The target was a cupin fold metalloprotein of the WbuC family from Pseudoalteromonas.

Target sequence: MKQPHSATSAGAQYIQAPIIQLSTKHLAELKTLAANAHNGRFRYCLHESHEAAIQEMIICLHGMSYFPPHRHPTGVVESYHMIEGQMDVFTFDDAGNIIGKTALAPIHASDENKVFFHKVTSPCYHTVVPRSEYVIYHEVLTGPWVPDYTSQTAPFSPAPEDRAAVDKFIRELNEFRV

Its site combined strands and loops, with basic residues (R41, R43), several histidines (H38, H50, H70), aromatic side chains (F67, Y80, W145) and an acidic pair (E161, D162). The binder was a 75-residue minibinder.

Starting sequence: GVNPNDPKEVKEIVDELVEEVMDENYPDLKQLTRDYAKKKLRKVGKRAIKLGITDRQELIETLEDTLFFEIFGPN

Backbone model:
Amino acid sequence: MKQPHSATSAGAQYIQAPIIQLSTKHLAELKTLAANAHNGRFRYCLHESHEAAIQEMIICLHGMSYFPPHRHPTGVVESYHMIEGQMDVFTFDDAGNIIGKTALAPIHASDENKVFFHKVTSPCYHTVVPRSEYVIYHEVLTGPWVPDYTSQTAPFSPAPEDRAAVDKFIRELNEFRV
Amino acid sequence: GVNPNDPKEVKEIVDELVEEVMDENYPDLKQLTRDYAKKKLRKVGKRAIKLGITDRQELIETLEDTLFFEIFGPN
Repeated sequence: MKQPHSATSAGAQYIQAPIIQLSTKHLAELKTLAANAHNGRFRYCLHESHEAAIQEMIICLHGMSYFPPHRHPTGVVESYHMIEGQMDVFTFDDAGNIIGKTALAPIHASDENKVFFHKVTSPCYHTVVPRSEYVIYHEVLTGPWVPDYTSQTAPFSPAPEDRAAVDKFIRELNEFRV
Repeated sequence: GVNPNDPKEVKEIVDELVEEVMDENYPDLKQLTRDYAKKKLRKVGKRAIKLGITDRQELIETLEDTLFFEIFGPN
């Protein structure tokens, strides 16, 4: 029987303590949780609530999942620090054309062509695509998180429930060449 | 599964599943935030049914994905 204080069944667990410390044991646990999640994604939320000034997570992706392109408004910054695996960040103009593709990998697997850190300081539509069986990264985002404001889904994003449109979009990202 | 051509059944099932998803995932949200999330989830649920997602478990998963990816983002 799962503990009642655990995270939601769909993809998150809050860790709330005066001092939070994570080890490779936590990463192994996170992979198991992501592999068992229906969408292949699980995160530890290290912030106290959506009202916290800093939103901070350790996110694990298992397999392929669809992240609707989105942006954050002026004043909200977002950073990724790679812990394990590889993923691409795609950026888009307002019409939905791909304007950038950045390969991310952890510091020991990074080079001039693969960065370990990515930070967005101004509004830019973006999404991530996993490129390894597991991806783990640390994400920090300016809070408080305000629904329908802090994250603004791009108008060109396929609705997640429209599987045909999502599949087409993912195919376009996979076929994109610099 | 739900009958997509019966608007009363669609509304009743979507309202029920939205409450279930919110209670299971975010039982302690402030009322204003909860009401906002539910409103978006109802729209997504109705659209999912119109697109042919009529299985109860698939609808729950669709609503949970919306909750975690669109409403609250990576948070």

All structures and binding effects described here were predicted, and none were measured. Each variant was made from, and compared with, the best design up to that point, called the working design. The starting design could not be placed on the target with confidence.

## Variant 1: N75L

With the binder carrying N75L, affinity was predicted to hold steady. The replacement exchanged a polar amide for a hydrophobic side chain at the binder's C-terminus. Neither version had a reliable binding position, so no contacts could be compared, and N75 was kept.

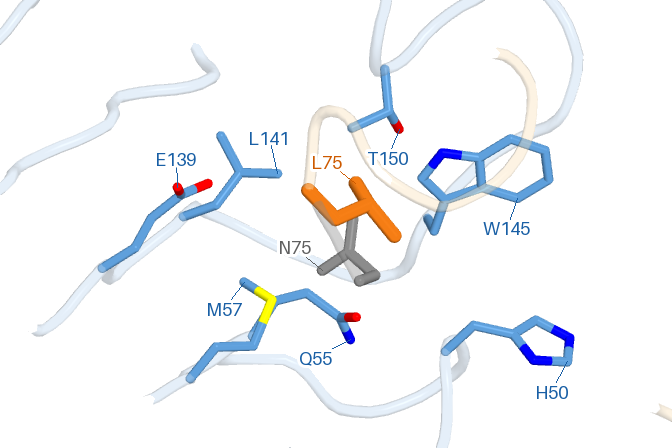
N75L is shown with the old side chain in gray, the new one in orange and target residues, including M57, E139 and W145, in blue. Here and below, any dashes link polar atoms that lie close in one sampled model; a bond that most other predictions lack is treated as absent in the text.

## Variant 2: R47Y

Computationally, the binder carrying R47Y bound comparably to the working design. Trading a positive charge in helix 2 for an aromatic ring left the binder's placement just as uncertain. The starting sequence remained the working design.

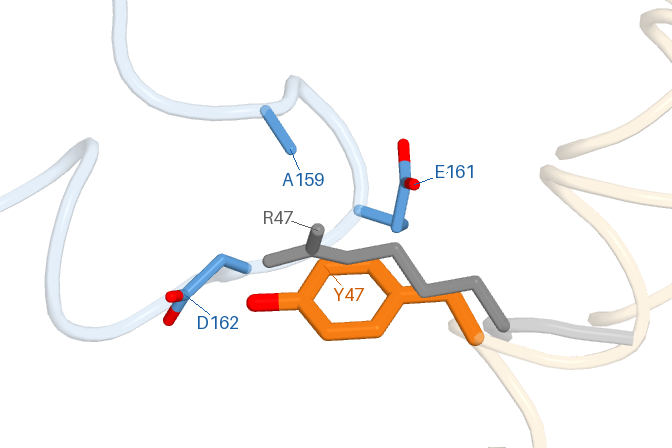
R47Y is shown with target A159, E161 and D162.

## Variant 3: F68E

With F68E introduced, predicted affinity rose, and the binder took up a well-defined position. The new glutamate in helix 3 formed salt bridges with target R41 and R43 and a hydrogen bond to target N39. A carboxylate complements this basic, polar patch in a way that phenylalanine cannot, which probably helped anchor the helix. F68E was carried forward.

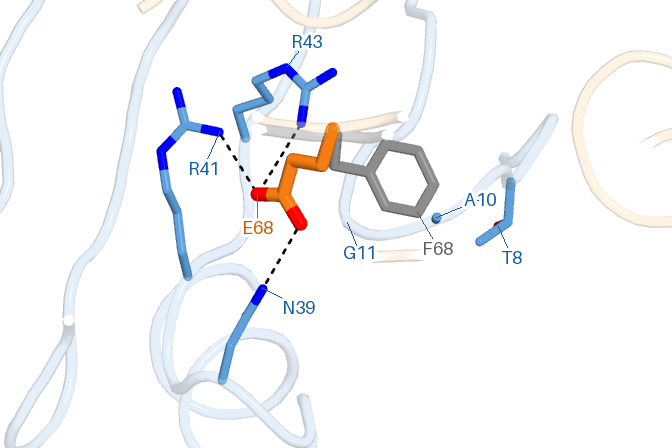
F68E is shown with target N39, R41 and R43.

## Variant 4: P74K

The prediction placed P74K level with the working design. In the binder's C-terminal loop, proline had rested against target M57 and W145, whereas lysine lay against target H70. Both made a backbone hydrogen bond to target R41, which may explain the tolerance. Elsewhere, binder E58 lost its salt bridge with target R163, and binder E70 approached the like-charged target E161. The replacement was not kept.

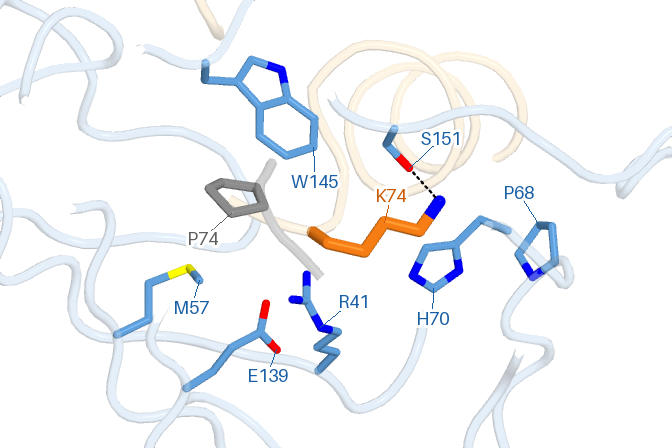
P74K is shown with target R41, M57, H70 and W145.

## Variant 5: I53V

When I53V was modeled, the stability of the complex was essentially unaffected. This loop isoleucine had packed against target E161, which the shorter valine only grazed. Binder N75 moved from target H70 to W145, and the bridge from binder E58 to target R163 again disappeared, suggesting that it contributed little. I53 was retained.

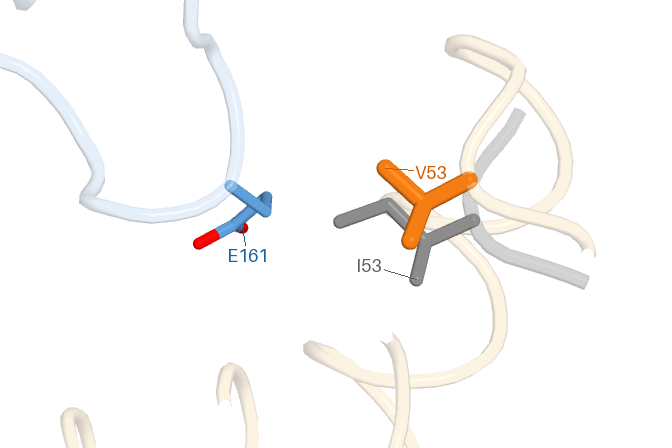
I53V is shown with target E161.

## Variant 6: A48R and E64V

For a binder carrying A48R and E64V, affinity was predicted to fall sharply, and its position on the target became uncertain. A48 in helix 2 had sat against target E161, and E64 in helix 3 against target A10. Arginine may have been too bulky for the alanine's space despite its complementary charge, and valine is less favorable in a helix than glutamate. Neither was tested alone, so the loss could not be assigned, and both were discarded.

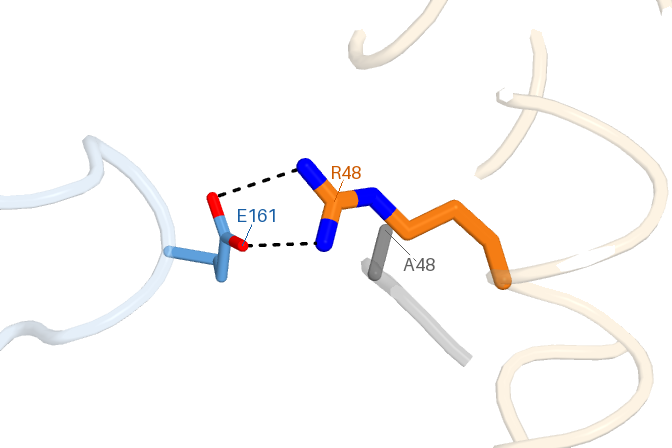
A48R is shown with target E161.

## Variant 7: K30H

In the computation, the K30H binder bound about as well as the working design. The loop lysine had only brushed target E51, and histidine found no consistent partner. Backbone hydrogen bonds appeared from binder I71 to target D148 and from binder P74 to target R43, while other contacts, including binder Y36 against target P147, were lost. These changes may have offset one another, and K30 stayed.

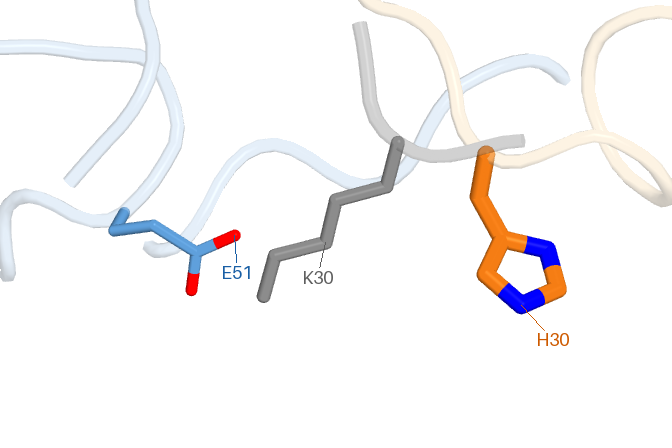
K30H is shown with target E51.

## Variant 8: N75G

Once N75G was introduced, modeled affinity rose. Asparagine had packed against and hydrogen-bonded to target H70, whereas glycine bonded through its backbone to both target H70 and Y80. Binder I71 and F72 also settled against target W145, and binder E70 against target P68, although salt bridges to target D148 and R163 were lost. Removing the side chain plausibly let the end of the chain fit more closely among the target's polar groups. N75G joined F68E in the working design.

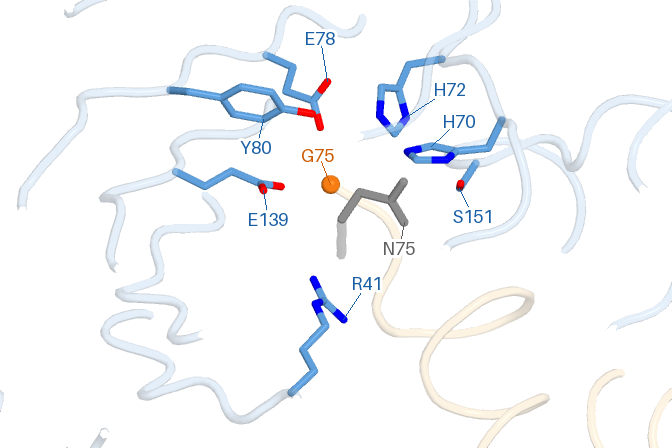
N75G is shown with target H70, E78, Y80 and E139.

## Variant 9: P74G

Predicted binding placed P74G below the working design. By this stage the proline made only glancing contacts, including with target F67, H70 and E139, and those of glycine were similarly faint. The contacts did not explain the decline, although greater loop flexibility may have carried a cost. The variant was set aside.

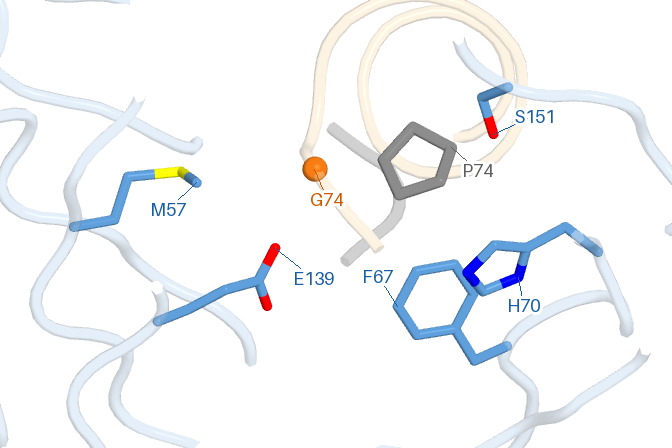
P74G is shown with target M57, F67, H70, E139 and S151.

## Variant 10: D65N

When D65N was modeled, the complex was strongly destabilized. The aspartate in helix 3 had hydrogen-bonded to target H38 and N39, but asparagine kept only the bond to N39. Binder Y26 also lost its packing against target H50, and binder K30 a salt bridge with target E51, and new contacts elsewhere did not compensate. Because the two side chains are similar in size, the carboxylate's charge and its two acceptor oxygens probably mattered. D65 was retained.

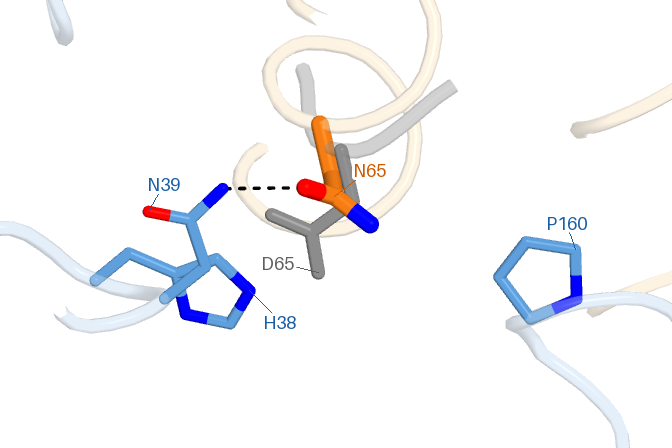
D65N is shown with target H38, N39 and P160.

## Variant 11: F69L and P74G

With the binder carrying F69L and P74G, affinity was predicted to rise. In helix 3, leucine preserved the phenylalanine's packing against target N39, F67 and P68, gave up target R41 and M64, and reached target P160. Binder position 74 still touched the target only lightly. Binder R47 gained a salt bridge with target D162, while binder T33 and D65 gained packing against target P147 and H38, respectively.

This variant differed from variant 9 only by F69L, so leucine was beneficial alongside G74, perhaps because its smaller side chain seated the helix better. Whether G74 helped alongside leucine was not tested. Both replacements were carried forward.

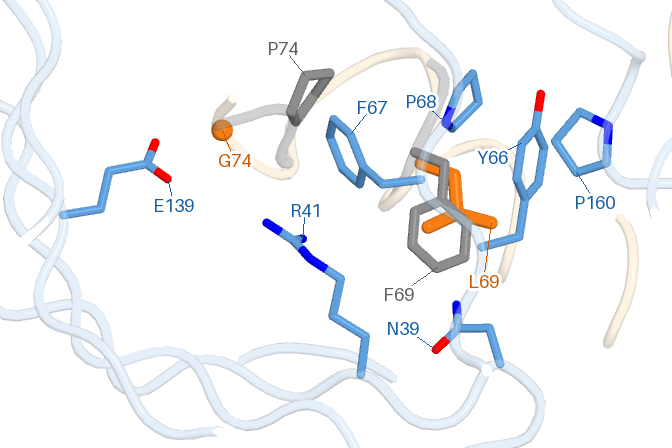
F69L and P74G are shown with target N39, R41, F67, P68, E139 and P160.

## Variant 12: D65N in the new working design

Computationally, the binder carrying D65N bound less favorably than the working design, though the loss was smaller than in variant 10. Asparagine held on to target N39 but lost both the hydrogen bond and the packing with target H38, and the bridge from binder R47 to target D162 disappeared. Losing the H38 bond in both backgrounds supported a specific role for aspartate, which was kept.

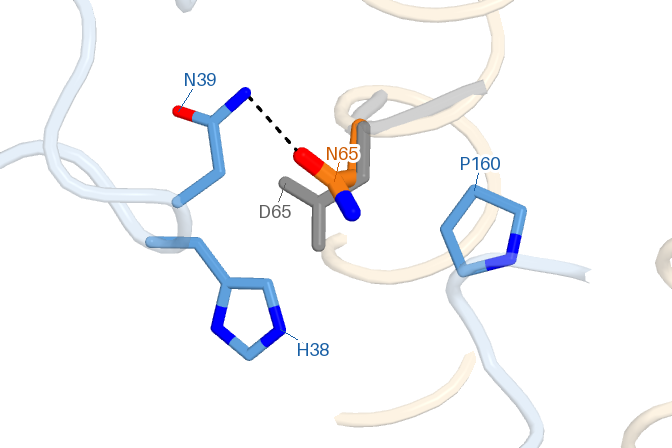
D65N is shown beside target H38, N39 and P160.

## Variant 13: E24R

With E24R introduced, computed affinity held steady. Both side chains at this helix 1 position merely skimmed target T8. Tolerance of a full charge reversal suggested a peripheral position, and the working design was unchanged.

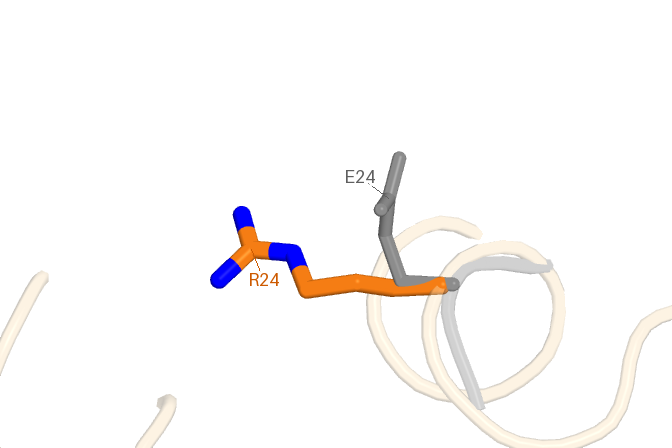
E24R is shown with no target residue near enough to be drawn.

## Variant 14: V44Y

The prediction put V44Y on a par with the working design. Like valine, tyrosine at this helix 2 position scarcely reached target E161. The binder gained contacts elsewhere with target E51, D148 and E161 but lost others with target P147, D162 and R41, an apparently even exchange. V44 was retained.

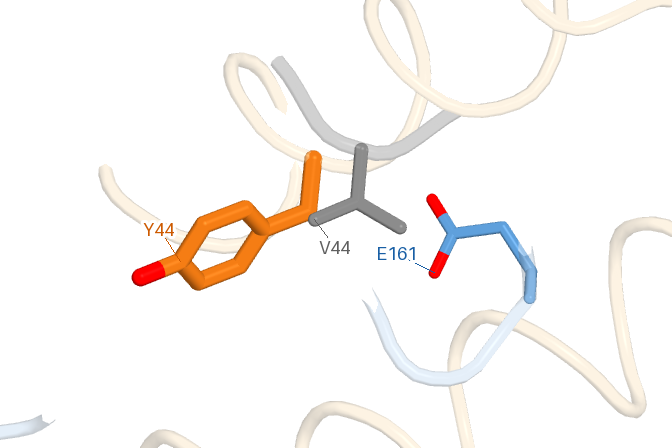
V44Y is shown with target E161.

## Variant 15: L29Y and F72H

When L29Y and F72H were modeled, the complex was destabilized and the binder shifted. The loop tyrosine packed against target H50, which leucine had hardly touched. In helix 3, F72 had lain against target H50 and W145, whereas histidine contacted target A12 and R43. Binder Y26 lost its contacts with target R43 and H50, although binder E68 gained a bridge to target R41. The more polar histidine may have suited the aromatic patch less well, or tyrosine may have competed for target H50. The two effects could not be separated, and neither replacement was kept.

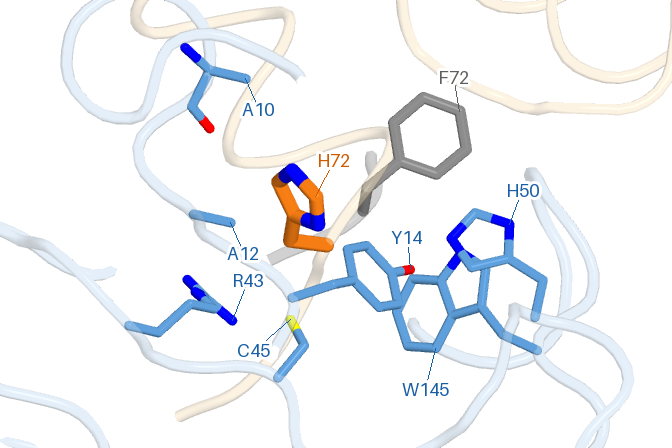
F72H is shown with target A12, R43, H50 and W145.

## Variant 16: E61K

For a binder carrying E61K, affinity was expected to stay about the same. Glutamate and lysine in helix 3 both leaned against target H38, suggesting that this contact depended more on their aliphatic portions than on charge. E61 stayed.

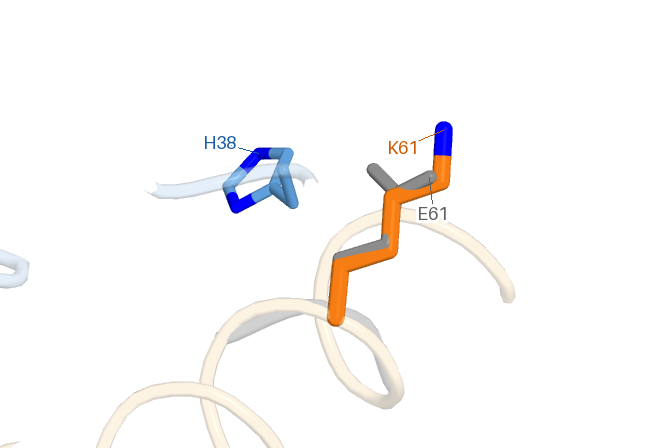
E61K is shown with target H38.

## Variant 17: V44L

Computationally, the V44L binder bound far less favorably than the working design. Leucine packed against target E161, which valine had only grazed, but binder R47 lost its bridge to target D162, and binder D65 and L69 lost a hydrogen bond and packing, respectively, with target N39. Size alone was an unlikely cause, since the larger tyrosine had been tolerated. Leucine's particular shape may instead have pressed on the target loop and disturbed the fit. The replacement was discarded.

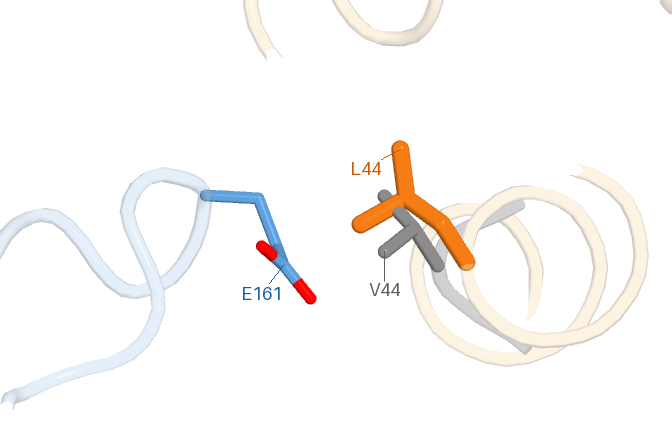
V44L is shown with target E161.

## The final design and the target's preferences

The best design was variant 11, which carried F68E, F69L, P74G and N75G. Its predicted binding was far better than that of the starting design, and its interface was modeled with confidence.

Final sequence: GVNPNDPKEVKEIVDELVEEVMDENYPDLKQLTRDYAKKKLRKVGKRAIKLGITDRQELIETLEDTLELEIFGGG

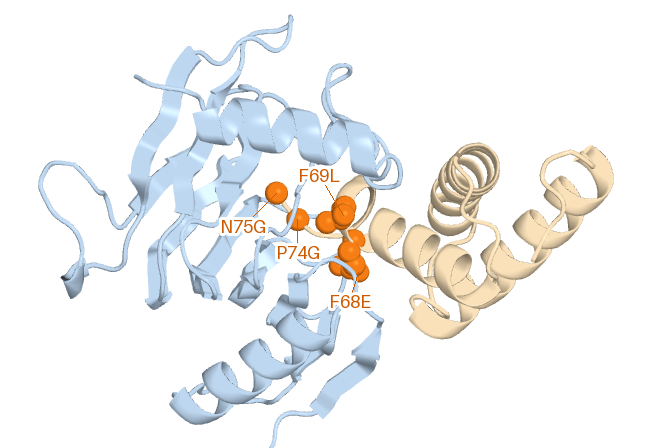
The final complex is shown with the target in pale blue, the binder in pale orange and the side chains that differ from the start as orange spheres.

The predictions favored an interface built around binder helix 3, with two carboxylates: D65 for hydrogen bonds to target H38 and N39, and E68 for a salt bridge with target R43. Beside them, they favored a medium-sized hydrophobic residue, L69, against target F67, P68 and P160. The aromatic F72 appeared to suit target H50 and W145, although it was never changed alone. At the C-terminus glycine was preferred to asparagine, its backbone bonding to target H70, E78, Y80 and E139. Binder Y26, K30, Y36 and R47 supplied surrounding contacts, while binder positions 24 and 61 tolerated charge reversal.

The predictions disfavored asparagine at binder position 65, leucine at 44, and glycine at 74 without L69, as well as the pairs A48R with E64V and L29Y with F72H. Overall, they favored preserving the binder's hold on target H38 and N39 over adding contacts at the edge of the site.